# Antibody variants against a MoaD/ThiS family protein

The target is a MoaD/ThiS family protein from an Aerophobetes bacterium: MPEVLVKFYAGLKEKIGKSEVAVKANNPKEAIDALKYKLGDNFSRWVLGKDGLIKDHYVFLVNEQIVNKENLNTKKLKEGDILHIFPPIAGG

The starting antibody Fv, numbered sequentially along each chain: VH: QVQLQQSGADLVRPGASVKLSCTASGFRLTIYFMHWVKQRPEQGLEWIGRINPRNGDTKYAPKFQDKATLTADTSSNTAYLQLSSLTSEDTAVYYCGRDFPKESWGQGTTLTVSS VL: DIVMTQSQKLMSTSVGDRVSITCKASQIVSFFVAWYQQKPGQSPKPLIYLAAFRATGVPDRFTGSGSGTDFTLTINNVQSDDLADYFCLQTVHNPWTFGAGTKLELK

Computed backbone of the complex, before any changes:
């Protein structure tokens, strides 16, 4: 499994207390699952809803490319890729 | 504390190649994409491309695909822009920059291509 | 290529004013717009990334807004140190493209 760097932004970075975390994952969905395991509630409470699904209006980039929520389990990751996680950007 | 120090001004002949450097201090290149930008008074700012120094992956603007080569040396914490087959159109100021969210730009390198 | 149009090439203002600099993309760029300040002889200084987030060290009187195709940089309580050129940049379509700039000067 490739190792990727996950970056957190804005209020999410502050809530998690880290700006980046390395995880091994084949796709962004697996990376999110690895973050749940590694960071526990410190990640899950801010990113996941009660249904276990990603909260509305989160934005994901692999390097510079937007990845829609329905494609998180199909987008292939390469060694050294960066996964960016942006929380809802309400008004700014 | 964070600083990108670019190589000094250069005067080169048409047809030659040049390699411009951008050395980081206060951070490691491995955690940021590095970008290169060309600026000419009449043409404005043009994005050349970016490199992921962690794995060497690059992306180029199409007009620079056959002109520019981006490399990085993580052991020296330095990014490089190589320009080939130089012409007078390559006379410009070249900037390196660290990717968002904590952007930082170098001071620029003036390249003059003259016979 | 996506054209980023800054319709006002020059804007005159006074200290203490509120100024809005606009940038229009020729295609949808979502939130992927950055703003830069540049003074003569200096490199561009980052102001805003992702349409609305302030870069490190940027005063809160600078705000970015917009999505899709229409973007605005607003400077509240203009200071003399804010007199510069301002550029937008879209960062979602290859090639990434800058606007031609808006010069802000004192009346």
């Amino acid at each position: 499994m490739p190792e990727v760097l996950v970056k957190f932004y804005a209020g999410l970075k502050e809530k998690i207390g880290k700006s980046e975390v390395a995880v091994k994952a084949n796709n962004p969905k697996e990376a999110i699952d690895a973050l749940k395991y590694k960071l526990g509630d410190n990640f899950s409470r801010w990113v996941l809803g009660k249904d276990g699904l990603i909260k509305d209006h989160y934005v994901f980039l692999v390097n510079e490319q937007i990845v829609n929520k329905e494609n998180l389990n199909t987008k292939k990751l390469k060694e050294g890729d960066i996964l960016h996680i942006f929380p809802p950007i309400a008004g700014g | 504390q964070v600083q990108l120090q670019q190589s000094g001004a250069d005067l080169v002949r048409p047809g030659a190649s040049v390699k411009l450097s951008c050395t980081a201090s206060g951070f490691r290149l491995t955690i940021y994409f590095m970008h290169w930008v060309k600026q000419r008074p009449e043409q404005g700012l043009e994005w050349i491309g970016r490199i992921n120094p962690r794995n060497g992956d690059t992306k180029y603007a199409p007009k620079f695909q056959d002109k520019a080569t981006l490399t990085a040396d993580t052991s020296s914490n330095t990014a490089y822009l190589q320009l080939s087959s130089l012409t007078s159109e390559d006379t410009a100021v070249y900037y390196c920059g660290r990717d968002f969210p904590k952007e930082s730009w170098g001071q620029g390198t003036t390249l003059t291509v003259s016979s | 290529d996506i054209v980023m149009t800054q319709s006002q090439k020059l804007m005159s203002t006074s200290v203490g004013d509120r100024v809005s600099i606009t940038c229009k993309a020729s295609q949808i760029v979502s939130f992927f717009v950055a703003w830069y300040q540049q003074k003569p002889g200096q490199s561009p200084k980052p102001l805003i990334y992702l349409a609305a987030f302030r870069a490190t060290g940027v005063p809160d009187r600078f705000t970015g807004s917009g999505s899709g195709t229409d973007f605005t940089l607003t400077i509240n309580n203009v200071q003399s140190d804010d007199l510069a050129d301002y550029f937008c940049l879209q960062t979602v379509h290859n090639p990434w493209t800058f606007g031609a700039g808006t010069k802000l000067e004192l009346k």

All structures and binding changes here come from computer prediction, and none was measured in the lab.

## The first loop of each chain

What happens with heavy-chain I31->H/F33->K/light-chain F31->Y? Heavy-chain I31 hydrogen-bonds through its backbone to target K7, F33 rests against target N63 and I82, and light-chain F31 has no steady contact.

Predicted affinity increases, and this variant becomes the template, the design on which further replacements are made. H31 keeps the backbone bond and adds packing and a hydrogen bond with target E20. K33 forms a salt bridge with target E64 and hydrogen-bonds to H84 and the N63 backbone, while light-chain Y31 reaches target V59 and I89. Lysine plausibly suits this polar, acidic patch better than phenylalanine, but the credit is shared.

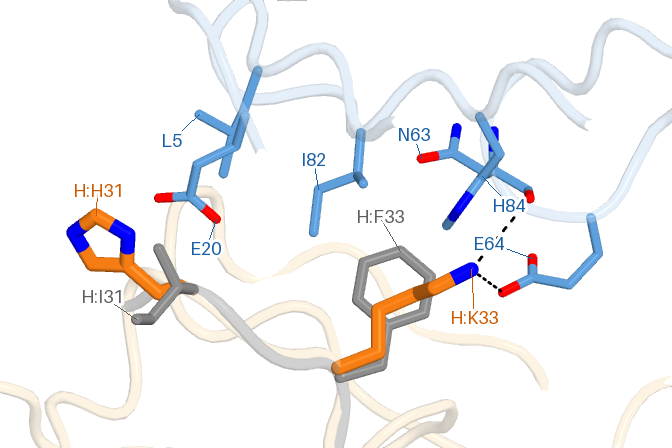
Heavy-chain F33->K/I31->H near target E20, N63, E64 and H84, with old side chains gray, new ones orange and target residues blue. In every panel, a dashed line is a polar contact in that particular model; the text goes by what most predictions agree on, which may be fewer bonds.

How does the template respond to heavy-chain N52->W/light-chain Y31->F? N52 hydrogen-bonds to the backbone of target G80, and Y31 lies against V59 and I89.

The variant is a far poorer predicted binder, with no reliable placement on the target. Tryptophan may be too bulky for the asparagine's site, though the missing tyrosine hydroxyl could also matter.

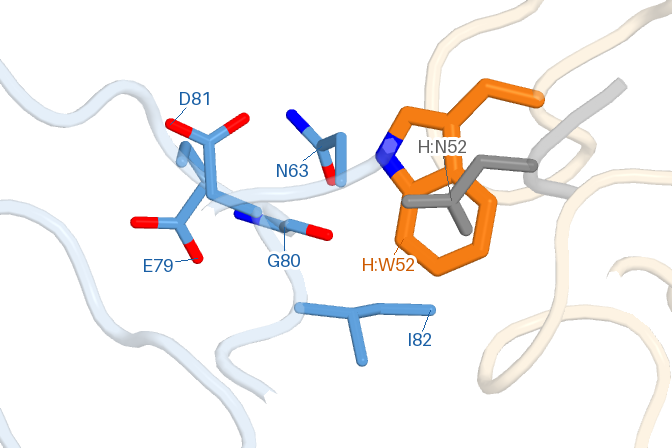
Heavy-chain N52->W beside target N63, E79, G80 and I82.

## The third loops and their neighbors

Does light-chain N94->L matter, when N94 has no steady contact with the target?

Predicted affinity increases greatly, and L94 joins the template. The leucine only grazes target E64. Elsewhere, heavy-chain F100 gains packing on target H84 and light-chain V92 on I66, while heavy-chain K59 loses its salt bridge to E64. The leucine may help neighboring loops settle, since its own contact hardly explains so large a gain.

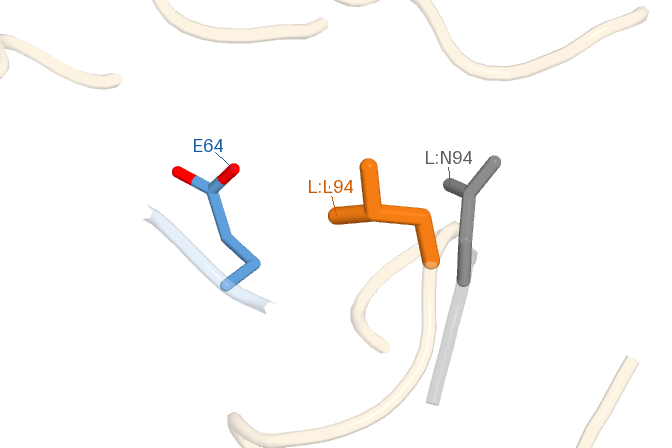
Light-chain N94->L beside target E64.

What about heavy-chain Y32->H, where the tyrosine just brushes target K7 and I82?

This replacement is expected to reduce affinity. H32 hydrogen-bonds to K7, while light-chain F53 loses touch with target A10. An added hydrogen bond does not guarantee a gain, perhaps because exposed polar groups already bond well to water.

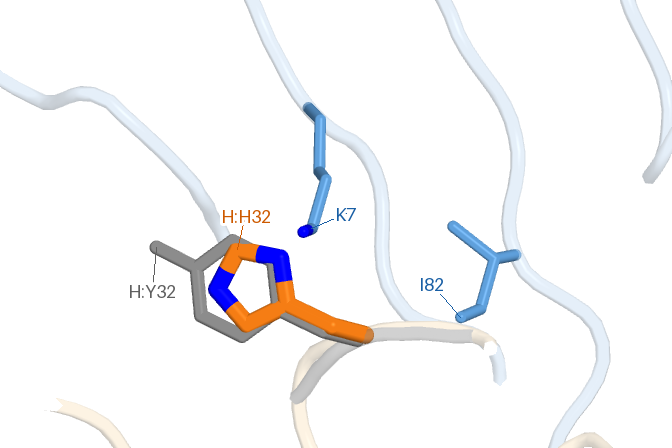
Heavy-chain Y32->H with target K7 and I82.

Where does heavy-chain D99->T/light-chain L50->P/F53->L lead? D99 lightly touches target H84, L50 sits against F86, and F53 covers A10 and I89.

Predicted affinity is about the same, so the template stays. T99 has no steady contact, P50 meets F86 and I89, and L53 keeps A10. Heavy-chain F100 loses its packing on H84 and F86, but contacts appear elsewhere, including heavy-chain P101 with target K7. Gains and losses may cancel.

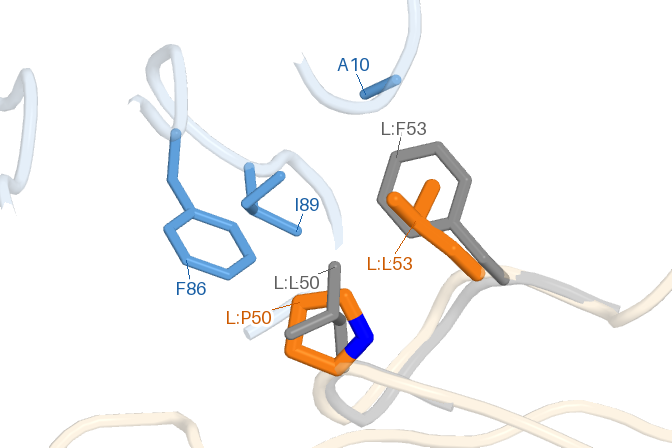
Light-chain L50->P/F53->L with target A10, F86 and I89.

Does heavy-chain K102->F, at a position with no steady target contact, change anything?

It is predicted to be harmless but no help, and is not kept. The phenylalanine finds no partner either, and a hydrophobic ring presumably adds little without a surface to cover.

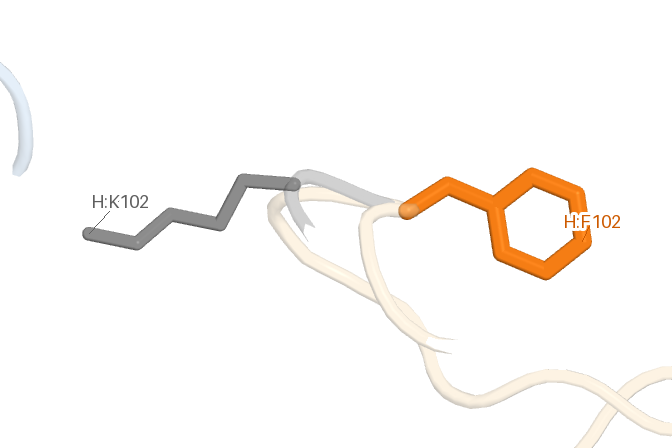
Heavy-chain K102->F, with the old binder laid onto the new pose and no target residue close enough to draw.

## The second loops and the edges of the site

How does heavy-chain Y32->S/N55->D/light-chain F53->L fare? Y32 brushes target K7 and I82, N55 hydrogen-bonds to the E79 backbone and lies against G80, and F53 covers A10 and I89.

Predicted affinity decreases sharply. S32 remains marginal and L53 touches only I89. D55 takes up a salt bridge with target K78, which heavy-chain D57 loses. Aspartate lacks asparagine's side-chain hydrogen-bond donor, so the vanished backbone bond is a plausible cost, though the replacements are not separated.

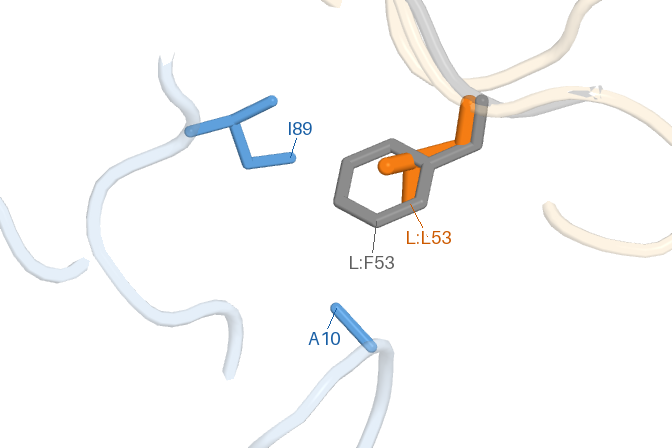
Light-chain F53->L near target A10 and I89.

What follows from light-chain F53->T/V92->L? F53 covers target A10 and I89, and V92 rests on I66.

The variant is a better predicted binder, and both replacements enter the template. T53 makes no steady contact, L92 lightly touches target V59, L61, E64 and I66, and light-chain Y31 gains packing on P88. Light-chain F32 leaves target L61, and the bridge from heavy-chain D57 to target K78 goes. The light chain may be seated better against this largely hydrophobic surface, and the ring at 53 appears dispensable.

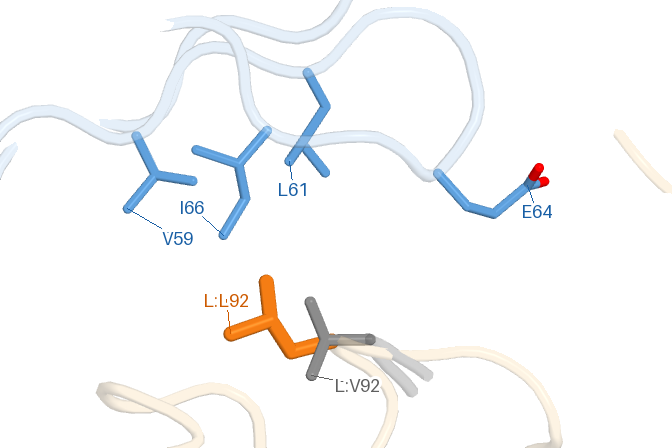
Light-chain V92->L among target V59, L61, E64 and I66.

What of heavy-chain N55->V/light-chain S30->A? N55 bonds to the target's E79 backbone and lies against G80, while S30 skims V59.

The pair is predicted to be harmful. V55 packs against E79 without the hydrogen bond, and A30 has no steady contact. Packing also fades between heavy-chain N52 and target I82, heavy-chain R54 and target L5, and light-chain Y31 and target P88. Valine's side chain cannot hydrogen-bond, which may loosen this loop.

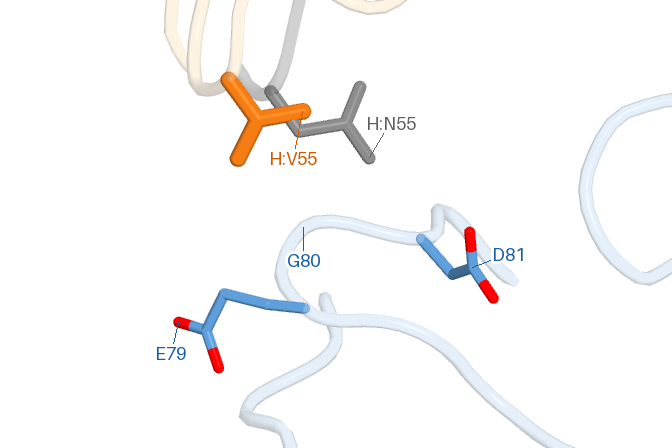
Heavy-chain N55->V beside target E79, G80 and D81.

Does heavy-chain Y32->H behave the same way on the present template, where Y32 still only brushes target K7 and I82?

This time predicted affinity is essentially unchanged, and tyrosine stays. H32 again bonds to K7. Heavy-chain D57 regains its bridge to target K78, while F100 loses its packing on target Y9. The effect seems to depend on context, but the new bond brings no gain in either setting.

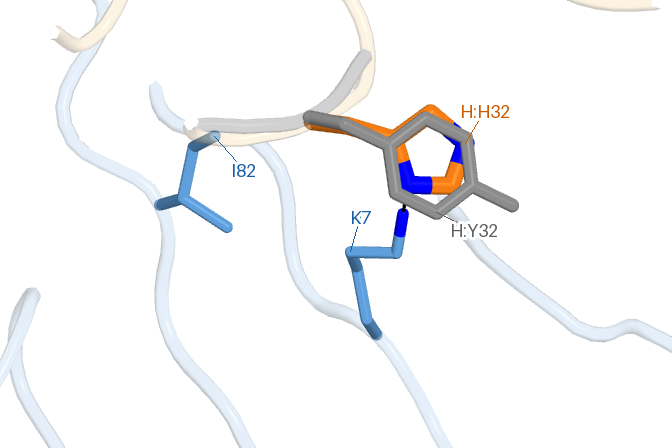
Heavy-chain Y32->H next to target K7 and I82.

## Light-chain loops and the target's C-terminal stretch

What comes of heavy-chain Y32->F/light-chain Y31->I/L92->F? Y32 is marginal at target K7 and I82, and L92 skims V59, L61, E64 and I66. Y31 now lies along target F86, P88 and I89 and hydrogen-bonds to the P87 backbone.

Together they are expected to reduce affinity greatly. Heavy-chain F32 stays marginal and light-chain F92 packs on I66, but I31 retains only a faint touch on I89. Losing the tyrosine's broad ring and hydrogen bond is the likeliest cause, though it is not isolated.

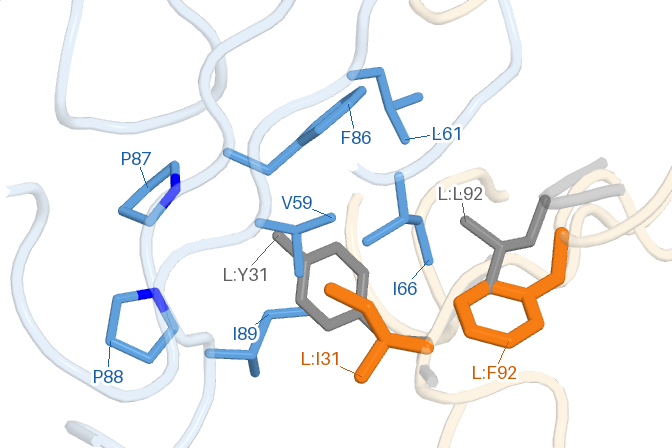
Light-chain Y31->I/L92->F with target V59, L61, I66 and F86 through I89.

And light-chain F32->I/T91->S? F32 sits against target V59 and F86, whereas T91 has no steady contact.

Predicted affinity holds about level, and the template is retained. I32 keeps F86 but not V59, S91 stays out of contact, and light-chain L92 gains packing on target L61. That gain may offset the smaller side chain at 32.

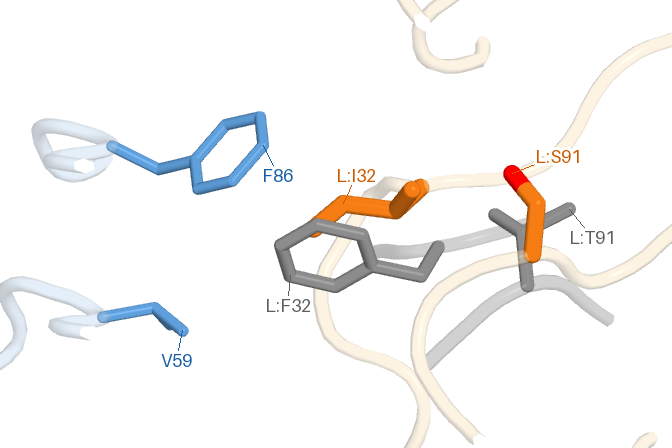
Light-chain F32->I/T91->S with target V59 and F86.

What is the effect of heavy-chain N55->V/D57->N/light-chain Y31->W? N55 holds the target's E79 backbone and meets G80, D57 grazes K78, and Y31 spans F86 through I89.

The result is a much poorer predicted binder. V55 again packs on E79 without bonding, N57 has no steady contact, and W31 meets V59 and I89 but lacks the bond to P87. Heavy-chain K33 also loses its bond to target N63. These lost bonds to the target's backbone probably outweigh what the larger ring offers.

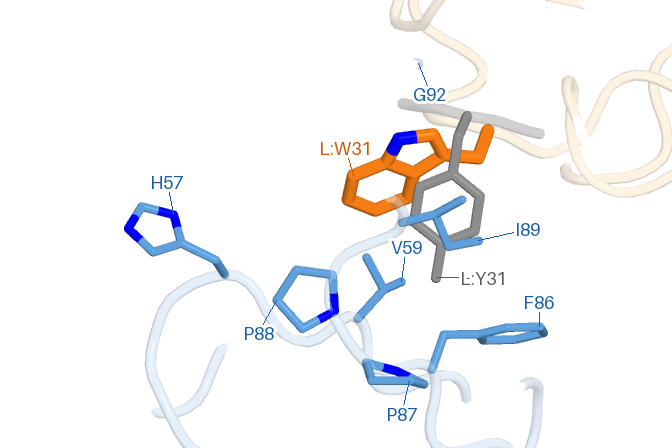
Light-chain Y31->W near target V59 and F86 through I89.

## The middle of the interface

How does heavy-chain Y32->F/N52->P/F100->T turn out? Y32 brushes target K7 and I82, N52 bonds to the G80 backbone and rests on I82, and F100 lies against Y9 and F86.

Predicted affinity decreases steeply, and no trustworthy complex emerges. Proline cannot donate a hydrogen bond and may distort the loop, while threonine is probably too small to replace a ring among aromatic residues. Either could be responsible.

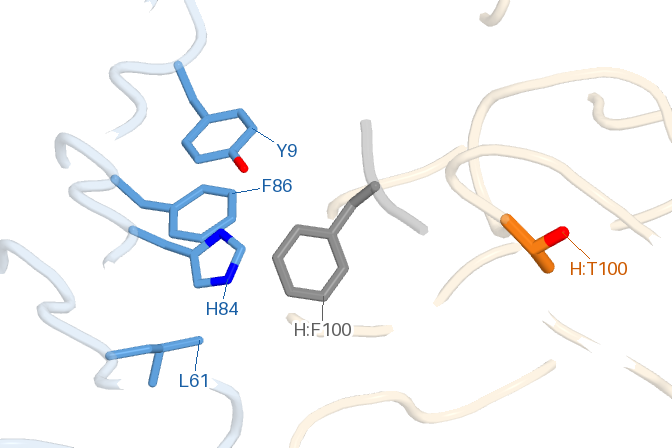
Heavy-chain F100->T with target Y9, L61, H84 and F86, the variant laid onto the earlier design's pose.

What happens with heavy-chain L29->F/K33->E/light-chain F32->P? L29 has no steady contact, K33 engages target N63, E64 and H84, and F32 rests on V59 and F86.

The combination is predicted to be very harmful, and its binding position is too uncertain to read contacts from. Glutamate at 33 would likely repel target E64, although proline could also bend the light-chain loop out of place.

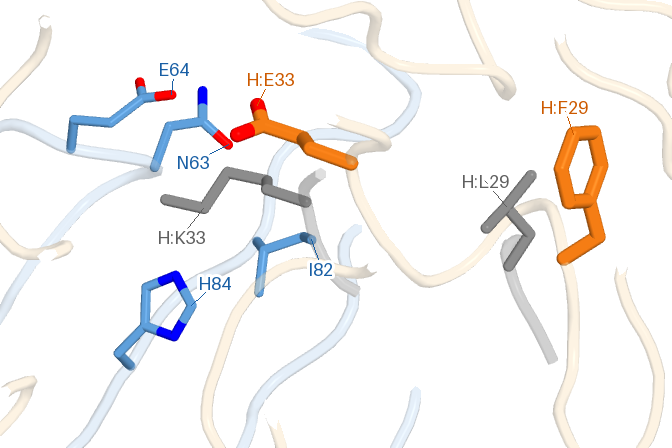
Heavy-chain K33->E/L29->F with target N63, E64, I82 and H84.

What does light-chain F32->I/W96->F do? F32 contacts target V59 and F86, while W96 has no steady target contact.

Predicted affinity decreases markedly. I32 now only grazes F86, and F96 packs on target E64, which loses its packing with heavy-chain K33. Because I32 was tolerated alongside S91, suspicion falls on W96->F or on the pairing. The tryptophan may support the loops where the two chains meet.

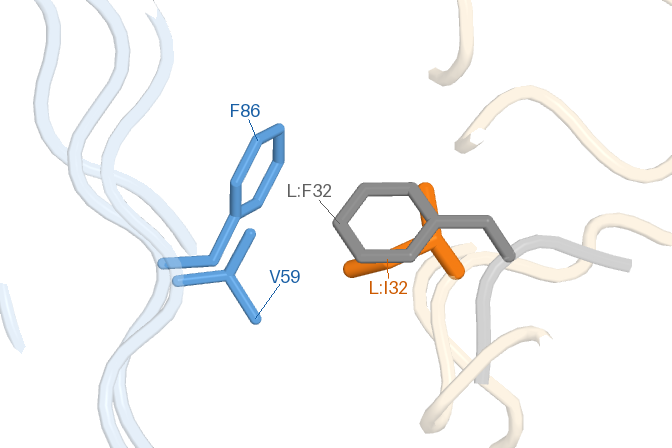
Light-chain F32->I with target V59 and F86.

## The target loop around G80

What does heavy-chain N55->S do by itself? The asparagine bonds to the target's E79 backbone and lies against G80.

It is expected to reduce affinity. Serine keeps the G80 contact but loses the hydrogen bond, probably because it is too short. This isolated replacement supports the same reading of the aspartate and valine variants.

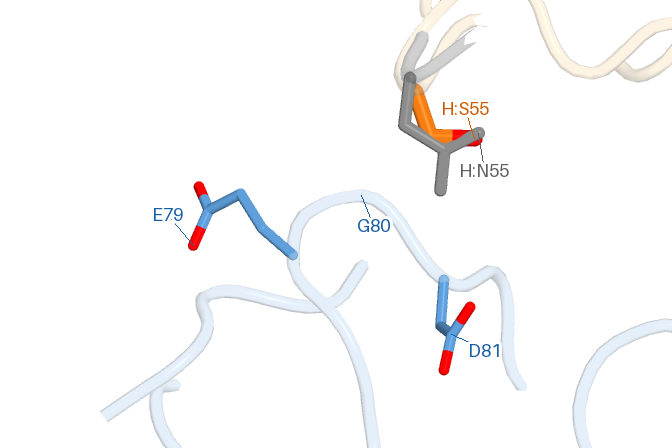
Heavy-chain N55->S beside target E79, G80 and D81.

How about heavy-chain N52->L/light-chain Y31->N? N52 bonds to the target's G80 backbone and rests on I82, while Y31 packs on F86, P88 and I89 and bonds to P87.

This variant is a far poorer predicted binder. L52 merely brushes target N63 and G80, N31 scarcely reaches I89, and heavy-chain K33 loses its bond to target H84. Leucine seemingly lacks the polarity needed at one site, and asparagine the reach needed at the other.

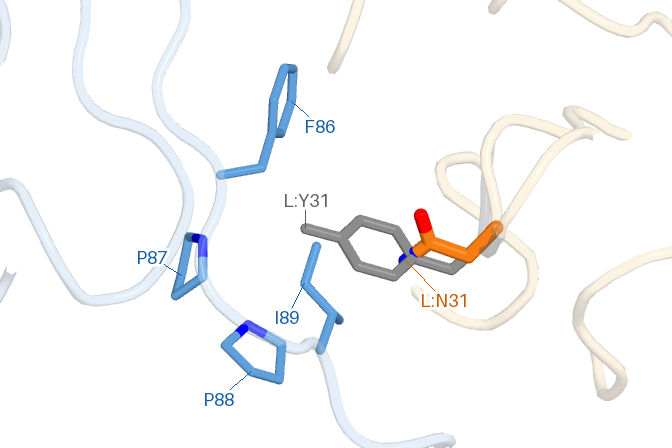
Light-chain Y31->N with target F86, P87, P88 and I89.

## What this target favors

The best design, a far better predicted binder than the start and with a confidently modelled interface, carries heavy-chain I31->H/F33->K/light-chain F31->Y/F53->T/V92->L/N94->L: VH: QVQLQQSGADLVRPGASVKLSCTASGFRLTHYKMHWVKQRPEQGLEWIGRINPRNGDTKYAPKFQDKATLTADTSSNTAYLQLSSLTSEDTAVYYCGRDFPKESWGQGTTLTVSS VL: DIVMTQSQKLMSTSVGDRVSITCKASQIVSYFVAWYQQKPGQSPKPLIYLAATRATGVPDRFTGSGSGTDFTLTINNVQSDDLADYFCLQTLHLPWTFGAGTKLELK

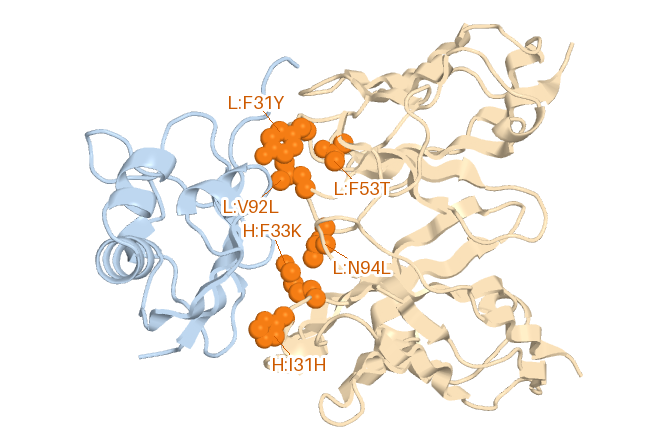
The final complex, with the target pale blue, the binder pale orange and side chains that differ from the start as orange spheres.

On the target's polar side, the predictions favor positive charge facing E64, from heavy-chain K33 and R50, and heavy-chain H31 bonding to E20 and K7. The backbone of target E79 and G80 is best served by asparagines at heavy-chain 55 and 52, with only 55 tested alone.

On the hydrophobic side, they favor an aromatic heavy-chain F100 against target Y9 and F86, nonpolar residues at light-chain 32 and 50 against F86, and tyrosine at light-chain 31 to cover F86 through I89 and bond to P87. Leucine at light-chain 94 gives the clearest single gain despite little direct contact, and leucine at 92 is favored together with threonine at 53.

The predictions discourage negative charge at heavy-chain 33 and replacing heavy-chain N52 or F100 or light-chain Y31 or W96, although those warnings all rest on combined replacements. They also count against giving up the backbone bond made by heavy-chain N55, and show no reward for an extra hydrogen bond at heavy-chain 32 or a ring at heavy-chain 102.